Changes to a minibinder against an antitoxin SocA-like Panacea domain

The target is a bacterial antitoxin SocA-like Panacea domain-containing protein.

Target sequence: MLNERKVTQMAAYFLHKRGGRMSHLKLMKLLYLADRESLRLYGLSMSGDCMVSMPHGPVLSMTLNLMDGDVESLPGGWESFISAKENHELALKTELQADTLDELSKADTDVLETIWQQFGNLSRWQIRDYTHQHCPEWEDPHGSSKPIGFEKLFQALGRSSDEAKRLADHIGEQHHIDELFATL

Starting binder, the first template: MKEEREKKLEKLYELVSEFYRFIRKTKSFMKENSSSFSEEMYEVRKEELEKLQKRLEKIEFKIRKIKK

Computed backbone of the complex, before any changes:
């Protein structure tokens, strides 16, 4: 299940590194690639979002809805830190301090920095092309959208069929427990 | 009022049961897959398990507060 506070802080990290604002398309690809890298390294995503193939590459589904203003943001969540989309860009609303990013562990920030070093200076179109060419979990949805399952994603990341299934099943159970906890 | 309190307690007990089950499964998952986990992966998953245990403690605390 999406951890809105955490994905907000991931986005804020990248926006800060870029100087406070960024193309929404580029930000989405950086966020997707960060979750992908965390899954590769740790078998867990940072954001807890669902992944979807779209014509211009893979996206984080609920995070896209937050970017577009299509869902209500939680208090202290997305809209507390990230501007509405203007001229295809998003911006930080406030300056970041070390204690503001309390959802990001050392392991999380290491992943975010790794992704920034590799992709931060690429254009939104270069990153998109990268995801088309180097993310085998992405399938052209022919003008629509198509869910990316975690089992397929782990296989694309180099896990055996058996390991990919075990990792994906555990993520599914984690999402279930998160949903139950959220009913509190 | 009595009915609302009983429904709230029943929900919380169901959550406790689900959390104990998932924590047990997570421990088994970590043990069964330890040979394929890197040291870093194992440490990150230990931290996630600790977060689950803290969530369970919060649920148990809510139960105690309602029963008082």
């Amino acid at each position: 299940m999406l951890n809105e506070r955490k994905v907000t802080q991931m986005a804020a990290y990248f926006l800060h590194k870029r100087g406070g604002r960024m193309s929404h398309l580029k930000l989405m690809k950086l966020l997707y690639l960060a979750d992908r890298e965390s899954l590769r390294l740790y078998g867990l995503s940072m954001s807890g979002d669902c992944m979807v193939s779209m014509p211009h590459g893979p996206v984080l589904s609920m995070t896209l809805n937050l970017m577009d203003g299509d869902v209500e943001s939680l208090p202290g969540g997305w809209e507390s830190f990230i501007s509405a989309k203007e001229n295809h860009e998003l911006a930080l609303k406030t300056e970041l301090q070390a204690d503001t990013l309390d959802e990001l562990s050392k392991a999380d920030t290491d992943v975010l920095e790794t992704i920034w070093q590799q992709f931060g200076n690429l254009s939104r179109w270069q990153i998109r092309d990268y995801t088309h060419q180097h993310c085998p979990e992405w399938e052209d949805p022919h003008g629509s959208s198509k869910p990316i399952g975690f089992e397929k994603l782990f296989q694309a990341l180099g896990r055996s069929s058996d390991e990919a299934k075990r990792l994906a099943d555990h993520i599914g159970e984690q999402h279930h427990i998160d949903e139950l906890f959220a009913t509190l | 009022m009595k009915e609302e309190r009983e429904k709230k307690l029943e929900k919380l007990y169901e959550l406790v049961s689900e959390f104990y089950r998932f924590i047990r499964k997570t421990k088994s998952f970590m043990k069964e897959n330890s040979s394929s986990f890197s040291e870093e992966m194992y440490e990150v998953r230990k931290e996630e398990l600790e977060k689950l245990q803290k969530r369970l403690e919060k649920i148990e605390f809510k139960i105690r507060k309602i029963k008082k």

None of these binders was made or assayed; all structures and effects on binding are predictions.

1. Met41→Leu/Arg45→Asn, in the binder's second helix, is predicted to impair binding severely. Leu41 packs on target Tyr42 as methionine did. Arg45, however, hydrogen-bonded to the target's His170 and the backbone of Tyr42 and Gly43, and lay against its Leu44. The shorter asparagine hardly reaches this patch, which probably explains the loss.

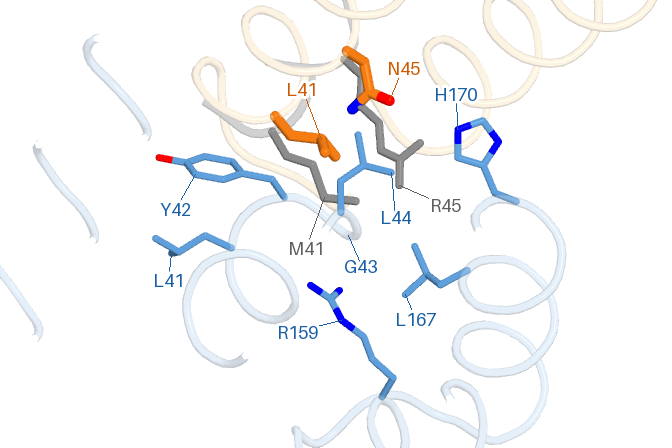
Arg45→Asn and Met41→Leu near target Tyr42, Leu44 and His170, with old side chains gray, new ones orange and target residues blue. In every panel, a dashed line is a polar contact in that particular model; the text follows the consensus of the predictions, so the two can differ.

2. Lys11→Gln/Phe22→Tyr, in the first helix, is computed to be strongly unfavorable. Neither residue at position 11 makes a lasting contact, and Tyr22 keeps phenylalanine's packing on target His170, Glu173, Gln174 and Ile177. The contacts offer no explanation, though burying the added hydroxyl could be costly.

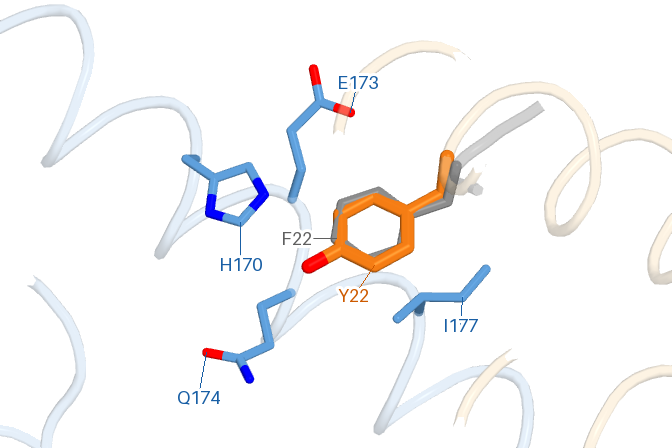
Phe22→Tyr beside target His170, Glu173, Gln174 and Ile177.

3. The Phe22→Gln/Asn33→Gln mutant is much less likely to bind, by the model. Glutamine gives up the ring's broad packing and only grazes target Glu173 and Gln174. Farther along the first helix, position 33 loses its hydrogen bond to target Arg166. Either loss could matter.

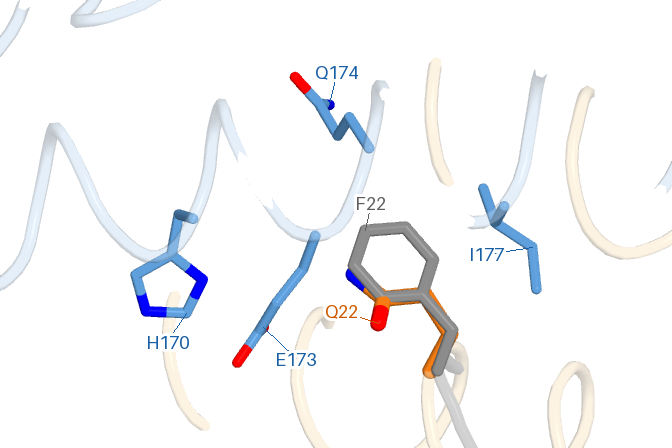
Phe22→Gln with target His170, Glu173, Gln174 and Ile177.

4. Phe29→Tyr/Val44→Tyr is predicted to impair binding. In the second helix, Tyr44 extends valine's contact with target Tyr42 to Leu44 and Ala107. In the first, Tyr29 stays against target Arg166 and Leu167 but leaves His170. The wider reach of one ring may not repay the poorer fit of the other.

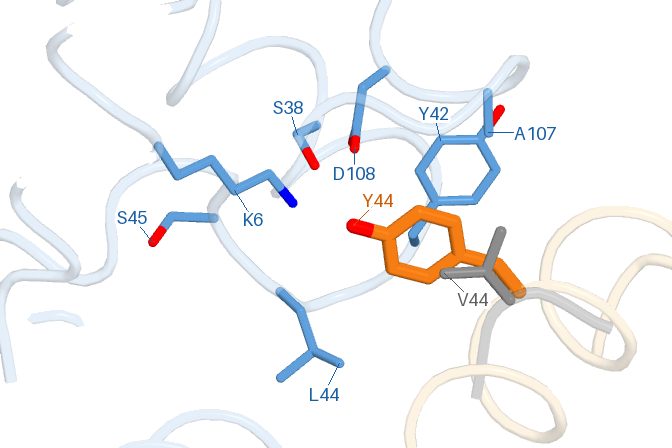
Val44→Tyr among target Tyr42, Leu44 and Ala107.

5. Leu15→Ala/Arg55→Lys is predicted to improve binding, and this mutant becomes the template. Ala15 still packs on target Leu180 and Leu184, while Lys55 preserves the salt bridge to target Asp178 and the packing on Phe181. The binder's Lys11 and Leu12 now also meet target Leu184, and its Lys62 hydrogen-bonds to that residue's backbone. Smaller side chains may let the target's C-terminus settle closer, but neither change is tested alone.

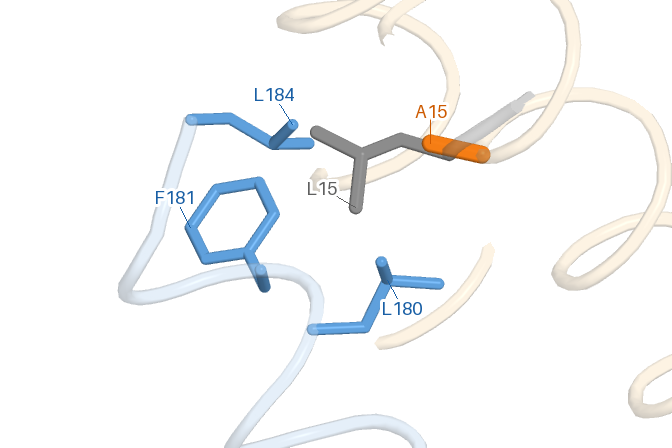
Leu15→Ala facing target Leu180, Phe181 and Leu184.

6. Glu40→Asp/Lys62→Arg is computed to be neutral, so the template stays. At opposite ends of the second helix, position 40 still only brushes target Tyr42, and Arg62 trades lysine's backbone hydrogen bond for packing on target Leu184. Both changes conserve charge, which may be why they are tolerated.

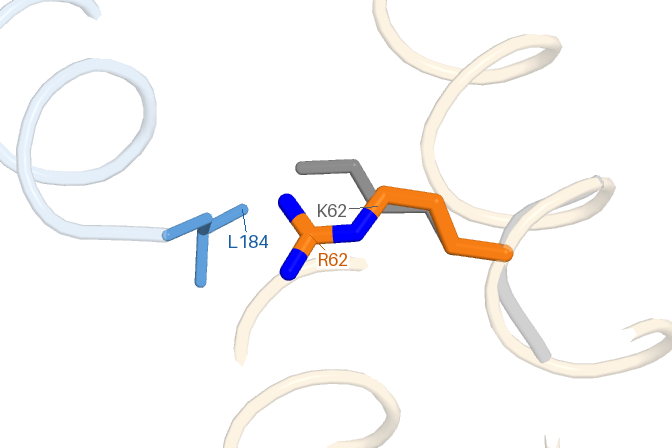
Lys62→Arg next to target Leu184.

7. With Phe19→Asn/Thr26→Val, both in the first helix, binding is predicted to be greatly impaired. Phe19 covered target Ile177 and Phe181, whereas the small, polar asparagine reaches only Phe181. Valine lacks the hydroxyl for Thr26's hydrogen bond to target His170. Binder positions 11, 15 and 62 also lose their hold on target Leu184.

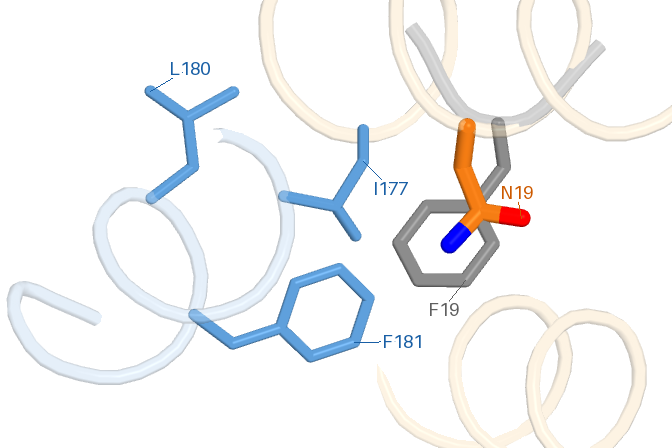
Phe19→Asn opposite target Ile177, Leu180 and Phe181.

8. By the model, Phe19→Gln/Lys25→Met makes binding far less likely. Met25 packs on target His170 and Glu173, where lysine made little contact, but Gln19 loses target Ile177, and several contacts with Leu184 disappear. The similar result with both amides suggests that position 19 needs a large hydrophobic group.

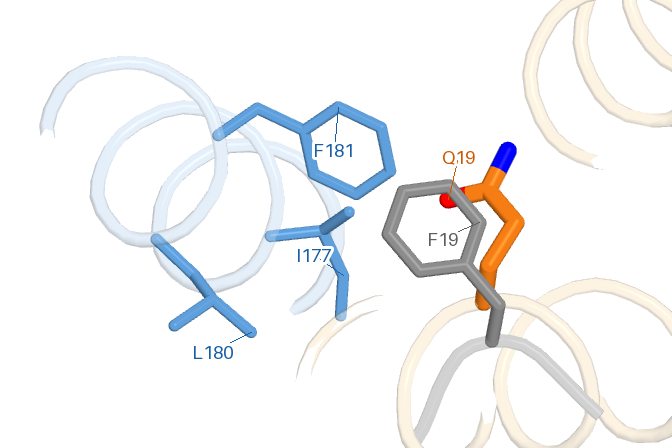
Phe19→Gln opposite target Ile177, Leu180 and Phe181.

9. Ser38→Ala/Glu40→Arg is computed to be highly unfavorable. Ser38, in the loop between the helices, had no stable target contact, and Glu40 only skimmed target Tyr42. The mutant cannot be placed on the target with confidence, so its contacts cannot explain the result. An altered loop or the charge reversal might be responsible.

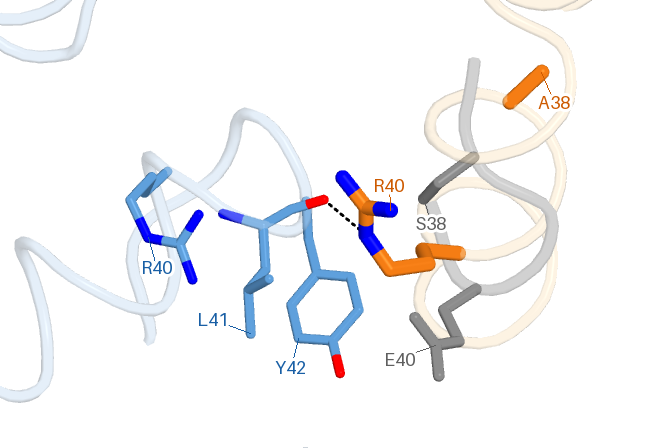
Glu40→Arg and Ser38→Ala, with target Arg40, Leu41 and Tyr42.

10. Val44→Ile/Lys55→Gly is predicted to impair binding sharply. Ile44 retains valine's contact with target Tyr42, but glycine forfeits the salt bridge to target Asp178 and most of the packing on Phe181. Glycine also tends to destabilize helices, making it the likelier cause.

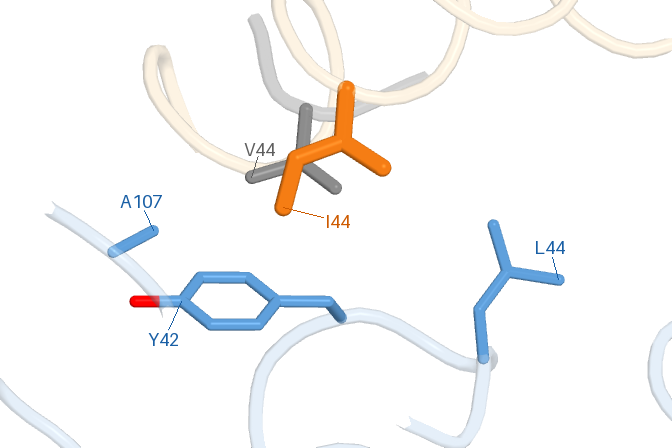
Val44→Ile near target Tyr42, Leu44 and Ala107.

11. Phe29→Arg/Met41→Leu leaves predicted binding essentially unchanged and is not carried forward. Position 29 exchanges packing on target Leu167 for a hydrogen bond to His170 and a salt bridge to Glu173, while Leu41 stays on target Tyr42. The polar contacts may roughly compensate for the missing ring.

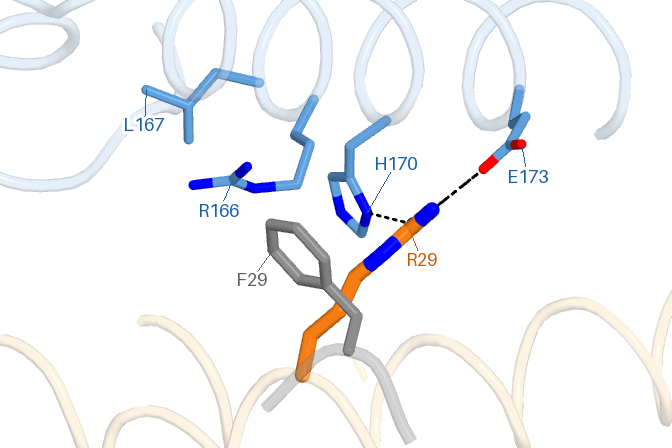
Phe29→Arg among target Arg166, Leu167, His170 and Glu173.

12. The Glu40→Gln/Met41→Arg mutant is about as likely to bind as the template, by the model, and is set aside. Gln40 goes from slight contact to packing on target Tyr42 and Ala107 and hydrogen-bonding to Asp110. Arg41 keeps the contact with target Tyr42 and adds a bond to the backbone of target Leu41. Such bonds at the interface edge may do little more than replace bonds to water.

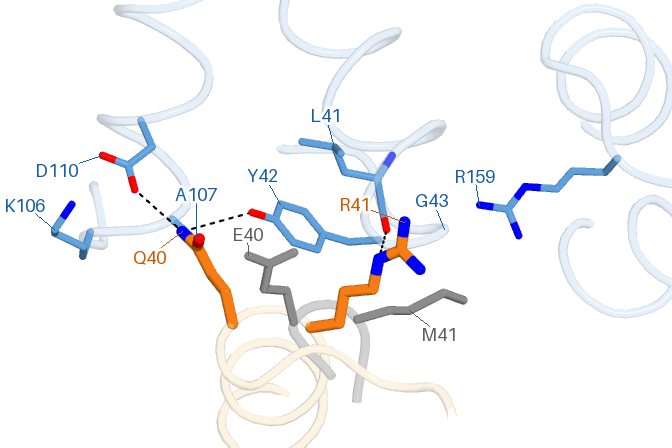
Glu40→Gln and Met41→Arg near target Leu41, Tyr42, Ala107 and Asp110.

13. Phe29→Val/Ser38→Val is computed to be unfavorable. Val29 touches target His170 instead of Leu167, and Val38 remains clear of the target. The binder's Glu32 gains a salt bridge to target Arg166, but this may not offset valine's poor fit to a helix or the loss of a polar loop residue.

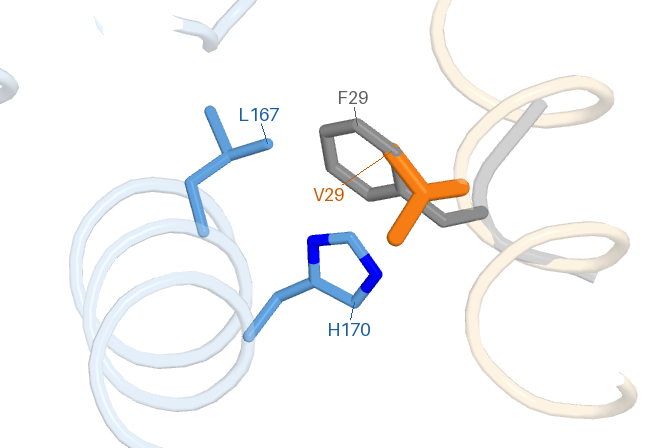
Phe29→Val near target Leu167 and His170, with the old binder superimposed on the new pose.

14. Met41→Leu/Leu52→Asn is predicted to improve binding and gives the new template. Leu52, in the second helix, scarcely met target Gln174 and Ile177, whereas Asn52 hydrogen-bonds to Gln174. The binder's Glu48 also takes over from Thr26 in bonding to target His170. Since Leu41 simply keeps its packing on target Tyr42, the new amide pairing is a plausible source of the gain, though it is not isolated.

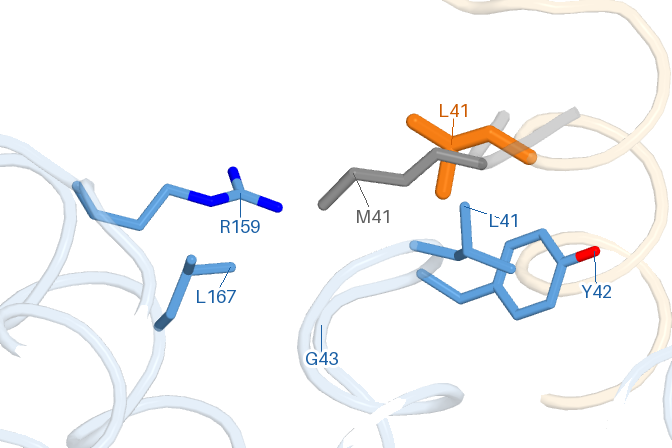
Met41→Leu beside target Leu41, Tyr42 and Gly43.

15. Arg45→Asn/Lys62→Arg is computed to be very unfavorable. Asn45 keeps a hydrogen bond to target His170 but releases the target's Leu44 and Tyr42 backbone, and the binder's Glu48 loses His170. Arg62 again swaps a hydrogen bond for packing on target Leu184. That swap was tolerated in mutant 6, which points to position 45.

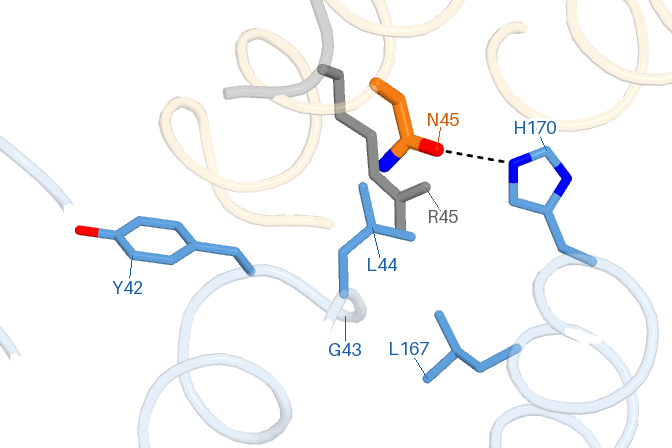
Arg45→Asn near target Tyr42, Gly43, Leu44 and His170.

16. Glu47→Asp/Lys58→Asp is predicted to have little effect on binding, and the template is kept. Position 47 remains at the fringe of target Ser105, and Asp58 packs on target Phe181 as lysine did, although the binder's Lys62 loses its bond to target Leu184. These second-helix positions seem permissive, even of a charge reversal at 58.

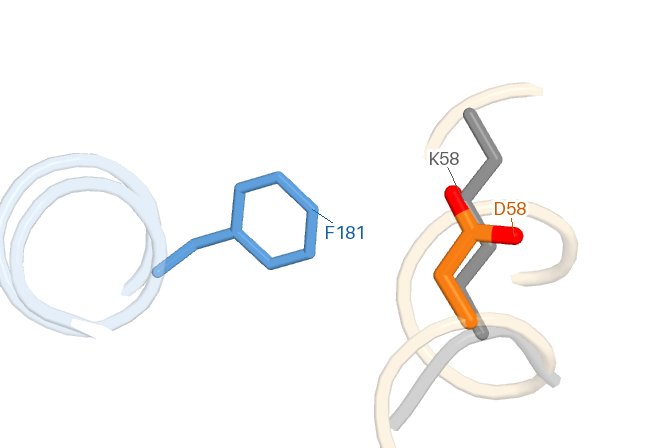
Lys58→Asp beside target Phe181.

17. Arg45→Asn/Lys58→Asp is less likely to bind, by the model. Asn45 again holds only target His170, and Asp58 now loses target Phe181. A new hydrogen bond from the binder's Asn33 to target Arg166 apparently cannot replace arginine's link to the target loop.

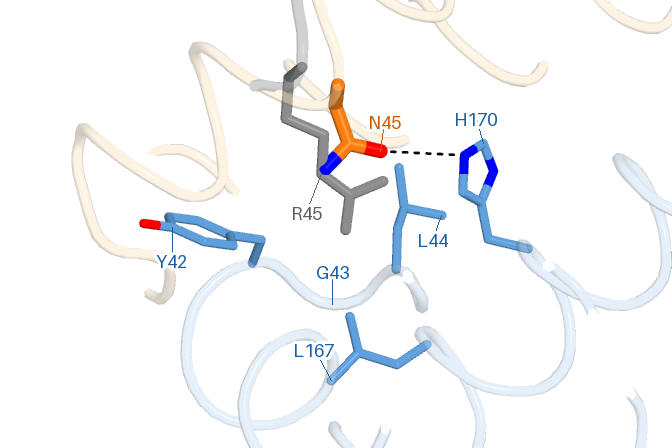
Arg45→Asn with target Tyr42, Gly43, Leu44 and His170.

18. For Arg45→Asn/Glu60→Gln, the computed effect is strongly unfavorable. Position 60 has no persistent target contact in either form, while Asn45 loses arginine's hydrogen bonds and packing and merely grazes target Tyr42. Every mutant carrying Asn45 is predicted to bind less well, whatever its partner change, which argues that the arginine is important.

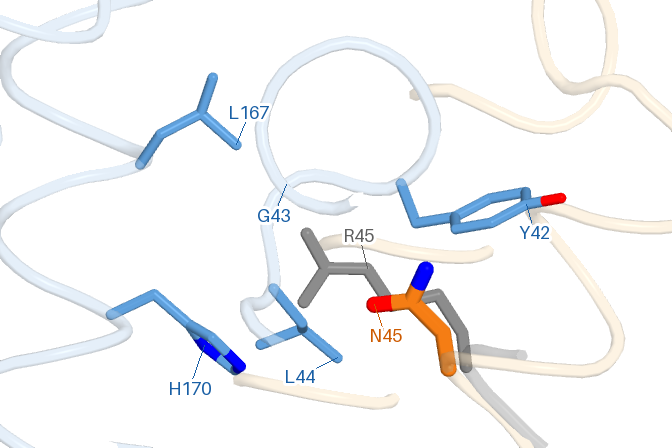
Arg45→Asn opposite target Tyr42, Leu44 and His170.

The best design is mutant 14, carrying Leu15→Ala/Met41→Leu/Leu52→Asn/Arg55→Lys. Its interface is modelled with confidence, and it is predicted to bind far better than the starting binder.

Final sequence: MKEEREKKLEKLYEAVSEFYRFIRKTKSFMKENSSSFSEELYEVRKEELEKNQKKLEKIEFKIRKIKK

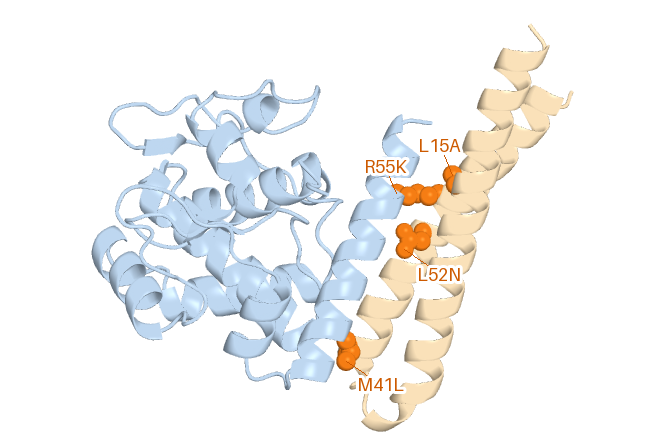
The final complex, with the target pale blue, the binder pale orange and the changed side chains as orange spheres.

Against this target, the predictions favor a binder that covers the C-terminal helix with hydrophobic side chains: Phe22 across target His170 to Ile177, and Phe19 on target Ile177 and Phe181. A small residue at binder position 15 appears to suit target Leu180 and Leu184, and nonpolar residues at positions 41 and 44 suit target Tyr42.

The favored polar anchors are Arg45, long enough to link the target's Tyr42 backbone to His170; Lys55, paired with target Asp178; and Asn52, bonded to target Gln174. Binder positions 47, 58 and 62 seem more forgiving, and position 29 accepts arginine as well as phenylalanine.

The predictions disfavor amides at binder positions 19, 22 and 45 and glycine at 55. Less certainly, they disfavor tyrosine at 22, tyrosine or valine at 29, and replacing the loop's Ser38 with a nonpolar residue. Extra contacts at the rim do not by themselves improve predicted binding.